Substitutions in a nanobody designed against Cyclonatronum YlbF

The starting design was a 118-residue nanobody (VHH) set against a helical surface of the cell fate regulator YlbF (YheA/YmcA/DUF963 family) from Cyclonatronum. Every structure and binding outcome here came from computation, not measurement.

Target sequence: MITLEDKTTLLKAAKELGEALKASPEYEQFREAQKVFDADADVQQLVHQYNEVVQQLQRLQQMQQKDEALMTRYRDLNHLIETHPVIHALMNAQKAWKNTAAAANAALTEKLGYDFADMAKAEGGCC

Starting nanobody: QVQLVESGGGLVQAGGSLRLSCAASGSTSDIIAMGWYRQAPGKQRDFLAVIRSGGVTRYADSVKGRFTISRDNAKNTAYLQMNSLKVEDTAVYYCAASDDIIFLGVYWGQGTQVTVSS

Predicted structure:
């Protein structure tokens, strides 16, 4: 049976875990990569141009039309995004952070006997 | 599936302030960014601000220093505090959210009208 004091202790431990995760190098490196990505004007313009071309291609496809120059532009932009060092750094930092978070979840799951993160998902998005 | 509902729009005098809210519901556990755009009549939808789940923010130059984006992760709600409002800020303001680290604007709200009078 969980008492009021037991629930307070549980939530304190959960907050301490959150602070430890925020102190990890992977969390900080991910935050820094996001700042670099957001501040890079060339990258932001590249992402904007890609989105515009994708929207134009979707409209043409709905009208059963083709535009070879636009398709070439799409493929060029897609290649630039896939090879861009700032975007690669962001995706790698995200992966490293996800791996750290997964390790924390695995430790909780081992103690509990079922996947903690999966069990904590509420139907309908409560709280 | 994520639904976004904006609130807090309205009529305000130039120099005044408004605070917009955007509540997210549905499959919100995957949302990693929330942001705001606006669209004046006859113009394109303009980016204003984004906040990422870790607290990283970005602002359009046109609103930097006057607008502040924030997020309550527990409530899945983003806020846009708008200070020193100008007539040119009159627009429909849209909330956006994304589950993608690169692209914003996967989910959109219905918009809320902000009118700044002189």
């Amino acid at each position: 049976m969980i008492t009021l004091e037991d629930k307070t202790t549980l939530l304190k431990a959960a907050k301490e875990l959150g602070e430890a995760l925020k102190a990890s190098p992977e969390y900080e490196q991910f935050r820094e990569a996001q700042k670099v990505f957001d501040a890079d004007a060339d990258v932001q313009q590249l992402v904007h141009q890609y989105n515009e071309v994708v929207q134009q291609l979707q409209r043409l496809q709905q009208m059963q039309q083709k535009d070879e120059a636009l398709m070439t532009r799409y493929r060029d932009l897609n290649h630039l995004i896939e090879t861009h060092p700032v975007i690669h750094a962001l995706m790698n930092a995200q992966k490293a952070w996800k791996n750290t978070a997964a390790a924390a979840n695995a430790a909780l799951t081992e103690k509990l006997g079922y996947d903690f993160a999966d069990m904590a998902k509420a139907e309908g998005g409560c709280c | 599936q994520v639904q976004l509902v904006e609130s807090g729009g309205g009529l305000v005098q130039a120099g005044g302030s408004l605070r917009l809210s955007c509540a997210a519901s549905g499959s919100t556990s995957d949302i990693i960014a929330m942001g705001w755009y606006r669209q004046a009549p006859g113009k394109q939808r303009d980016f204003l601000a984004v906040i990422r789940s870790g607290g990283v923010t970005r602002y359009a130059d046109s609103v930097k220093g006057r607008f502040t984006i924030s997020r309550d992760n527990a409530k899945n709600t983003a806020y846009l505090q708008m200070n020193s409002l100008k007539v040119e800020d009159t627009a429909v303001y849209y909330c956006a959210a994304s589950d993608d680290i690169i692209f914003l604007g996967v989910y959109w709200g219905q918009g809320t009208q902000v009118t700044v009078s002189s």

Residues are numbered sequentially along each chain, not by an antibody scheme. In CDR3, I101, I102 and F103 covered a largely hydrophobic patch that included target F30, F37, V47, Y50, I87, L90 and M91. In CDR2, R52 and R58 both formed salt bridges with target D38. Each candidate was made from the template, the best design up to that point.

1. R58N+I102V+F103G altered the arginine bonded to target D38 and Q44, the isoleucine on target F37, V47, I87 and M91, and the phenylalanine on target V47 and Y50. The candidate was predicted to bind far more weakly. It could not be placed reliably, so no contacts explained the loss.

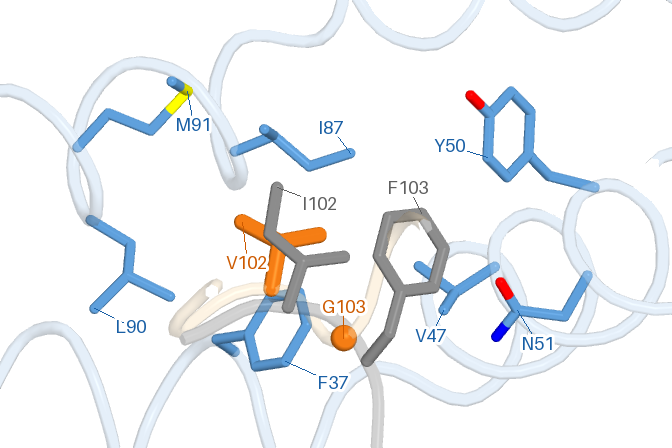
I102V and F103G near target F37, V47, Y50 and M91, with old side chains gray, new ones orange and target residues blue. Only one of the repeated predictions is pictured each time, with dashes for its possible hydrogen bonds; only those that persist from model to model count as bonds in the text.

2. I32T+R58K+F103Y changed a CDR1 residue that grazed target Q94, along with the same arginine and phenylalanine. Predicted binding was weaker. In a shifted pose, K58 met target Q45 and H48, while Y103 reached target V54 and Q58. Leaving target D38 and the hydrophobic patch may have outweighed these gains.

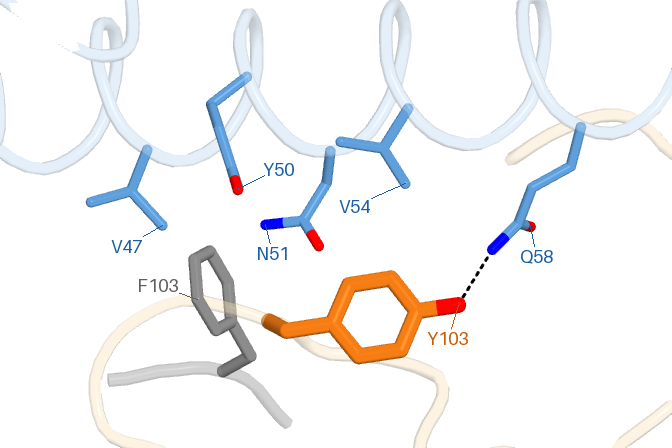
F103Y with target V47, Y50, V54 and Q58.

3. G54F+V56E+I101Q replaced a glycine whose backbone bonded to target R31, a valine against target R31, Q34 and K35, and an isoleucine on target F30, Q34, L90 and Q94. This combination was expected to bind much more weakly. No dependable pose emerged, although a polar glutamine would plausibly suit the hydrophobic site poorly.

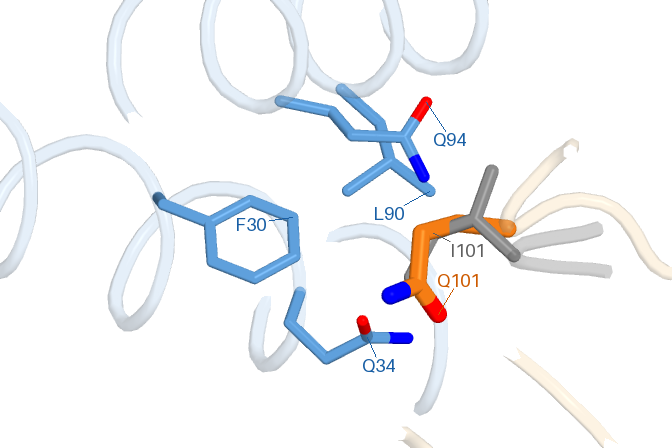
I101Q among target F30, Q34, L90 and Q94.

4. I101V+I102V+F103G shortened the CDR3 residues covering the hydrophobic patch. The candidate was predicted to bind more tightly and became the template. The valines kept most of the earlier packing, and the G103 backbone hydrogen-bonded to target N51. A shift in pose brought framework Y37 and R45 to target H48 and gave R45 a salt bridge with target E52, at the cost of some CDR2 contacts, including the R58 bridge to target D38. A less bulky loop probably let the framework approach. Candidate 1 shared I102V+F103G, so the effect of that pair depended on position 58, position 101 or both.

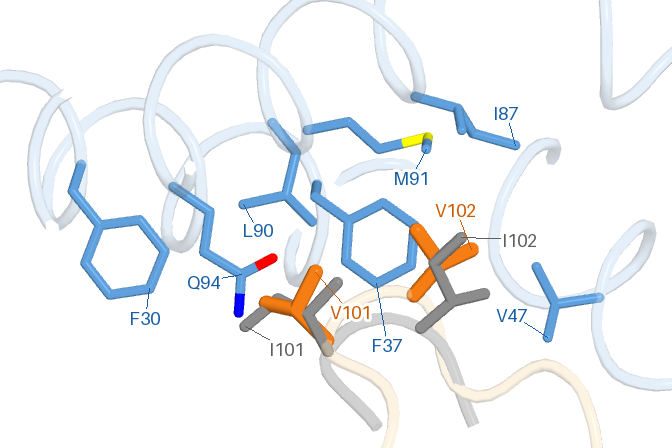
I101V and I102V beside target F30, F37, I87, L90 and M91.

5. R52Q+R58L+V106N replaced the arginine on target Q34 and D38, the arginine on target Q44, and a valine against target N51. Far weaker binding was predicted, with no trustworthy placement. Removing both positive charges near target D38 was a possible cause.

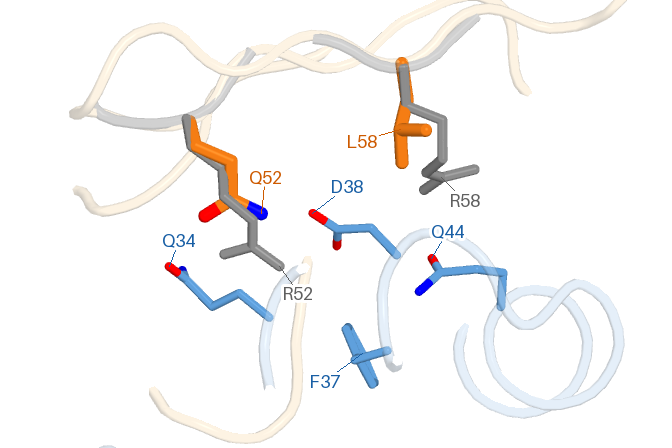
R58L and R52Q, laid onto the earlier design's pose, with target Q34, D38 and Q44.

6. V101A trimmed the side chain resting on target F30, L90 and Q94. It was modelled as binding much more weakly. A101 kept those neighbors and added a backbone hydrogen bond to target Q94, but the pose moved and R45 lost its bridge to target E52. Alanine was probably too small to fill the site without displacing the nanobody.

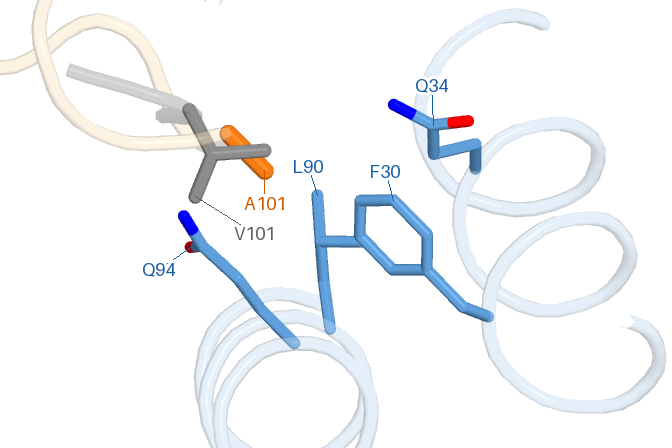
V101A with target F30, L90 and Q94.

7. A33T+D100N+V101I changed two residues without steady target contacts and lengthened the valine on target F30, L90 and Q94. Tighter binding was predicted, and all three substitutions entered the template. I101 touched the same residues, while T33 and N100 still made no lasting contact. Fuller packing or an indirect effect on loop shape may have helped, but the contacts did not show which.

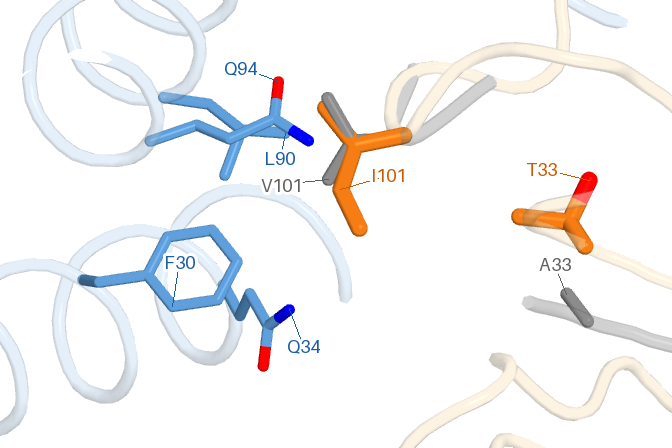
V101I and A33T with target F30, L90 and Q94.

8. G103P replaced the glycine whose backbone bonded to target N51. The candidate was predicted to bind far more weakly. Proline kept that bond and touched target F37 and V47, but R45 lost its bonds to target H48 and E52, and V102 left target M91. The rigid ring probably disturbed how the loop and framework sat.

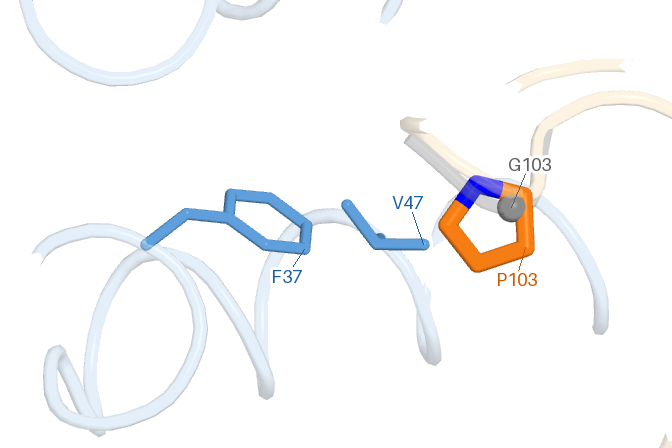
G103P next to target F37 and V47.

9. R58S shortened an arginine that, in this template, again formed a salt bridge with target D38 and hydrogen-bonded to target Q44. Predicted binding weakened sharply. Serine still touched target D38 but made neither bond, suggesting that the position needed arginine's reach and charge.

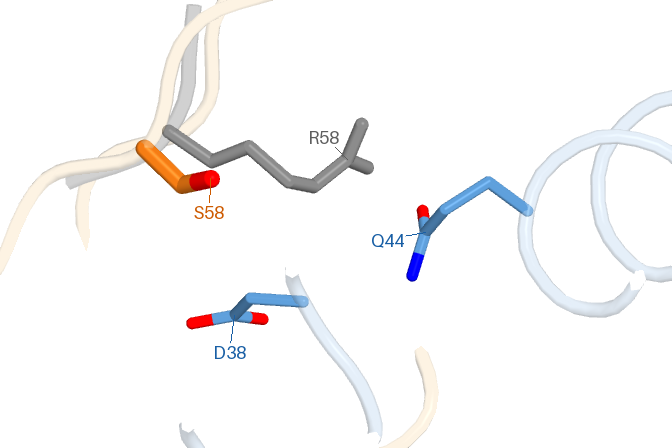
R58S with target D38 and Q44.

10. I101W+V102G+L104S changed the residues lying, respectively, on target F30, L90 and Q94, on target F37, I87 and M91, and on target V47, Y50 and I81. The result was expected to bind much more weakly and had no reliable pose. Crowding one hydrophobic site while emptying its neighbors was a plausible reason.

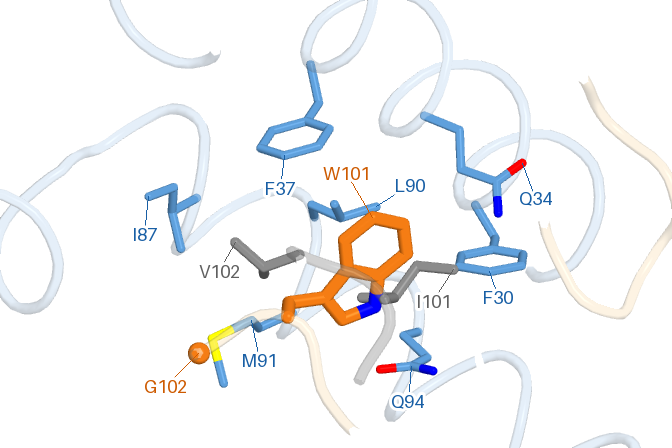
I101W and V102G, laid onto the earlier design's pose, near target F30, F37, L90 and M91.

11. I101V+V102I+V106N swapped the side chains facing target F30 and F37 and replaced the valine on target N51. Binding was computed to be far weaker. I102 touched target I81 instead of M91, N106 made no steady contact, and the shifted framework lost contacts with target H48 and E52. The swap or the lost valine packing could each have unseated it.

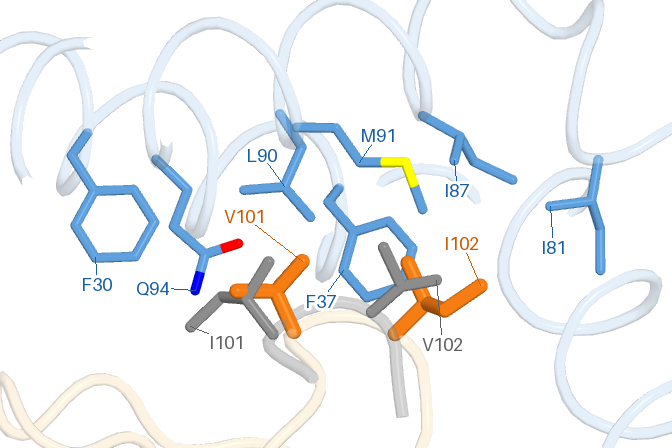
V102I and I101V among target F30, F37, I81, I87 and L90.

12. G103K+L104I+G105L replaced both glycines bonded to target N51 and the intervening leucine on target V47, Y50 and I81. This candidate was predicted to bind much more weakly. Its placement was uncertain, but added side chains may have kept the backbone from approaching the target.

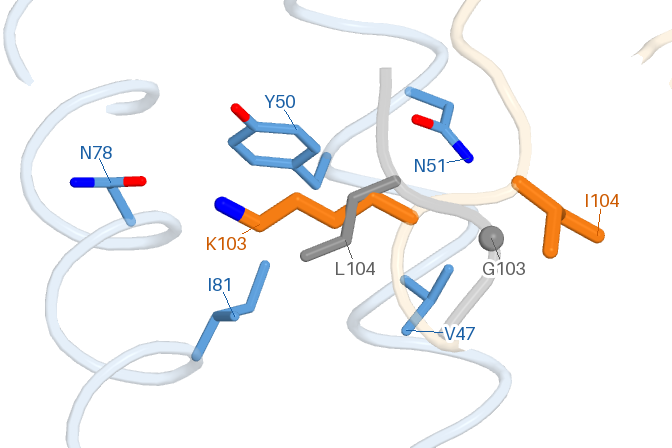
L104I and G103K, laid onto the earlier design's pose, with target V47, Y50, N51 and I81.

13. V56S+R58V+G103F altered a valine that only brushed target R31, Q34 and D38, the arginine on target D38 and Q44, and a glycine bonded to target N51. Weaker binding was predicted. S56 hydrogen-bonded to target Q34 and F103 kept the backbone bond, but V58 merely touched target D38 and R45 no longer paired with target E52. The missing salt bridges probably contributed.

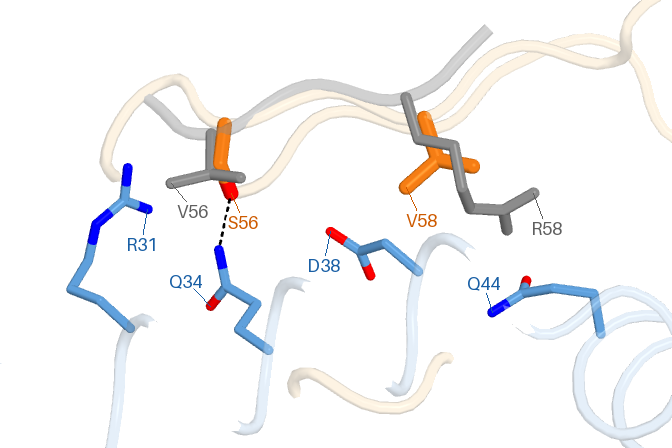
R58V and V56S with target R31, Q34, D38 and Q44.

14. V106T put a hydroxyl in place of a methyl group on the valine against target N51. The candidate was modelled as binding far more weakly. T106 hydrogen-bonded to target N51, while R45 lost its bridge to target E52. Nonpolar packing seemed preferable here, though the contacts did not fully explain so large an effect.

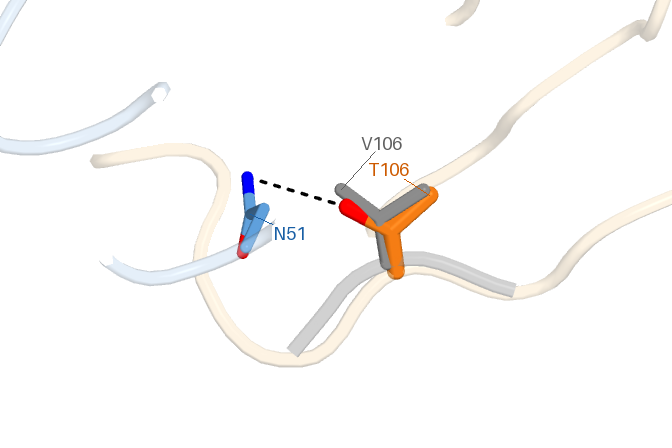
V106T beside target N51.

15. G103F alone restored the starting phenylalanine in place of the glycine bonded to target N51. Predicted binding was much weaker. The ring lay on target V47, Y50 and I81, the surface used by L104 in the template, and framework contacts with target H48 and E52 were lost. Bulk here apparently conflicted with the framework's approach. Why candidate 13, which included G103F, lost less was unclear.

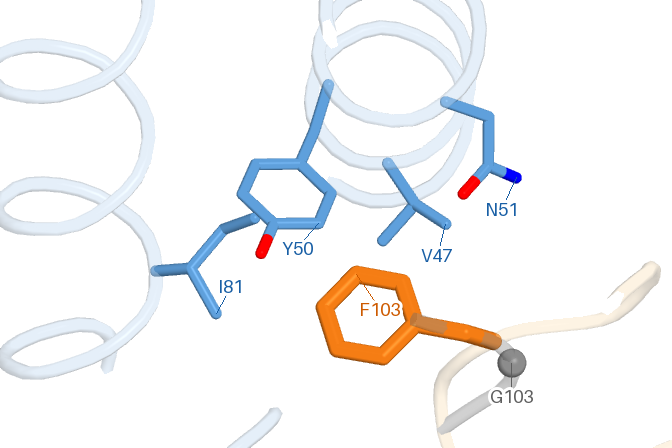
G103F with target V47, Y50, N51 and I81.

16. I101F put an aromatic ring where isoleucine met target F30, L90 and Q94. It was expected to bind far more weakly. F101 retained target F30 and Q94 but not L90, suggesting that a flat ring fitted less well than a branched chain.

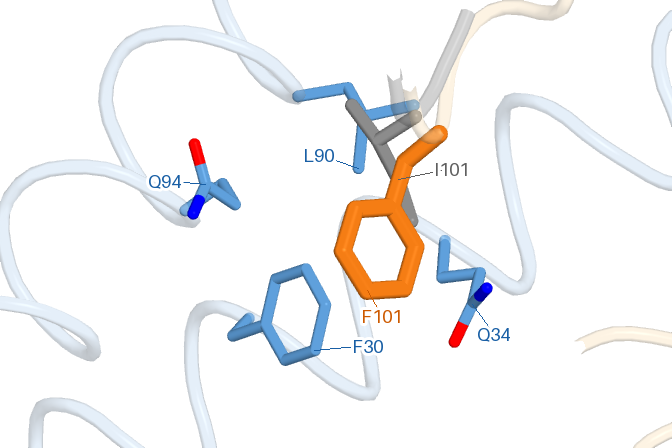
I101F near target F30, L90 and Q94.

17. V56S alone replaced the valine in light contact with target R31, Q34 and D38. The candidate was predicted to bind more tightly and became the template. S56 hydrogen-bonded to target Q34, and a small hydroxyl probably suited this polar edge better than a loosely packed valine. In candidate 13, the accompanying substitutions had apparently masked this benefit.

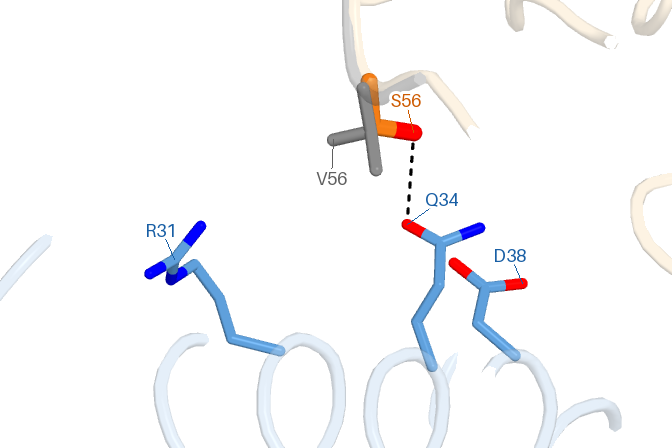
V56S with target R31, Q34 and D38.

Candidate 17 was the best design overall. It carried A33T+V56S+D100N+I102V+F103G relative to the start, had a confidently modelled interface, and was predicted to bind far more tightly than the starting design.

Final nanobody: QVQLVESGGGLVQAGGSLRLSCAASGSTSDIITMGWYRQAPGKQRDFLAVIRSGGSTRYADSVKGRFTISRDNAKNTAYLQMNSLKVEDTAVYYCAASDNIVGLGVYWGQGTQVTVSS

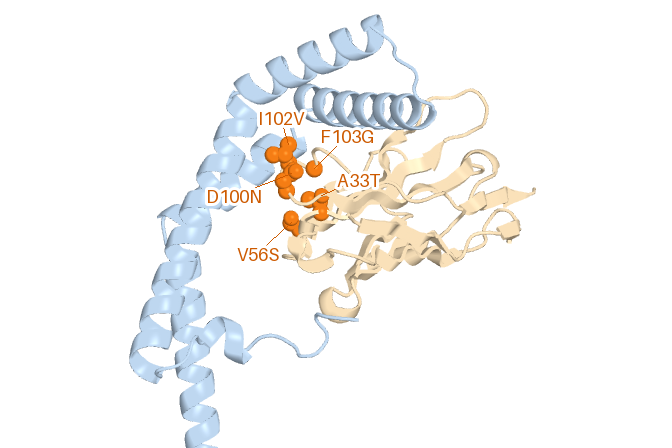
The final complex, with the target pale blue, the nanobody pale orange and side chains that differ from the start as orange spheres.

Against this target, the predictions favored medium-sized aliphatic side chains on the hydrophobic patch: I101 on target F30 and L90, V102 on target F37, I87 and M91, and L104 on target V47, Y50 and I81. Around target N51, they favored backbone hydrogen bonds from G103 and G105 and nonpolar packing from V106. At the polar edge, they favored R52 and R58 paired with target D38, and S56 bonded to target Q34. Nanobody positions 52, 102, 104 and 105 were changed only in combinations, so those preferences were less certain.

The predictions disfavored alanine or an aromatic ring at nanobody position 101, proline or bulk at 103, a polar residue at 106, and loss of R58. Several substitutions gained a local contact yet lowered predicted binding while breaking the salt bridge from framework R45 to target E52. The favored CDR3 filled the patch while leaving framework Y37 and R45 seated against the target.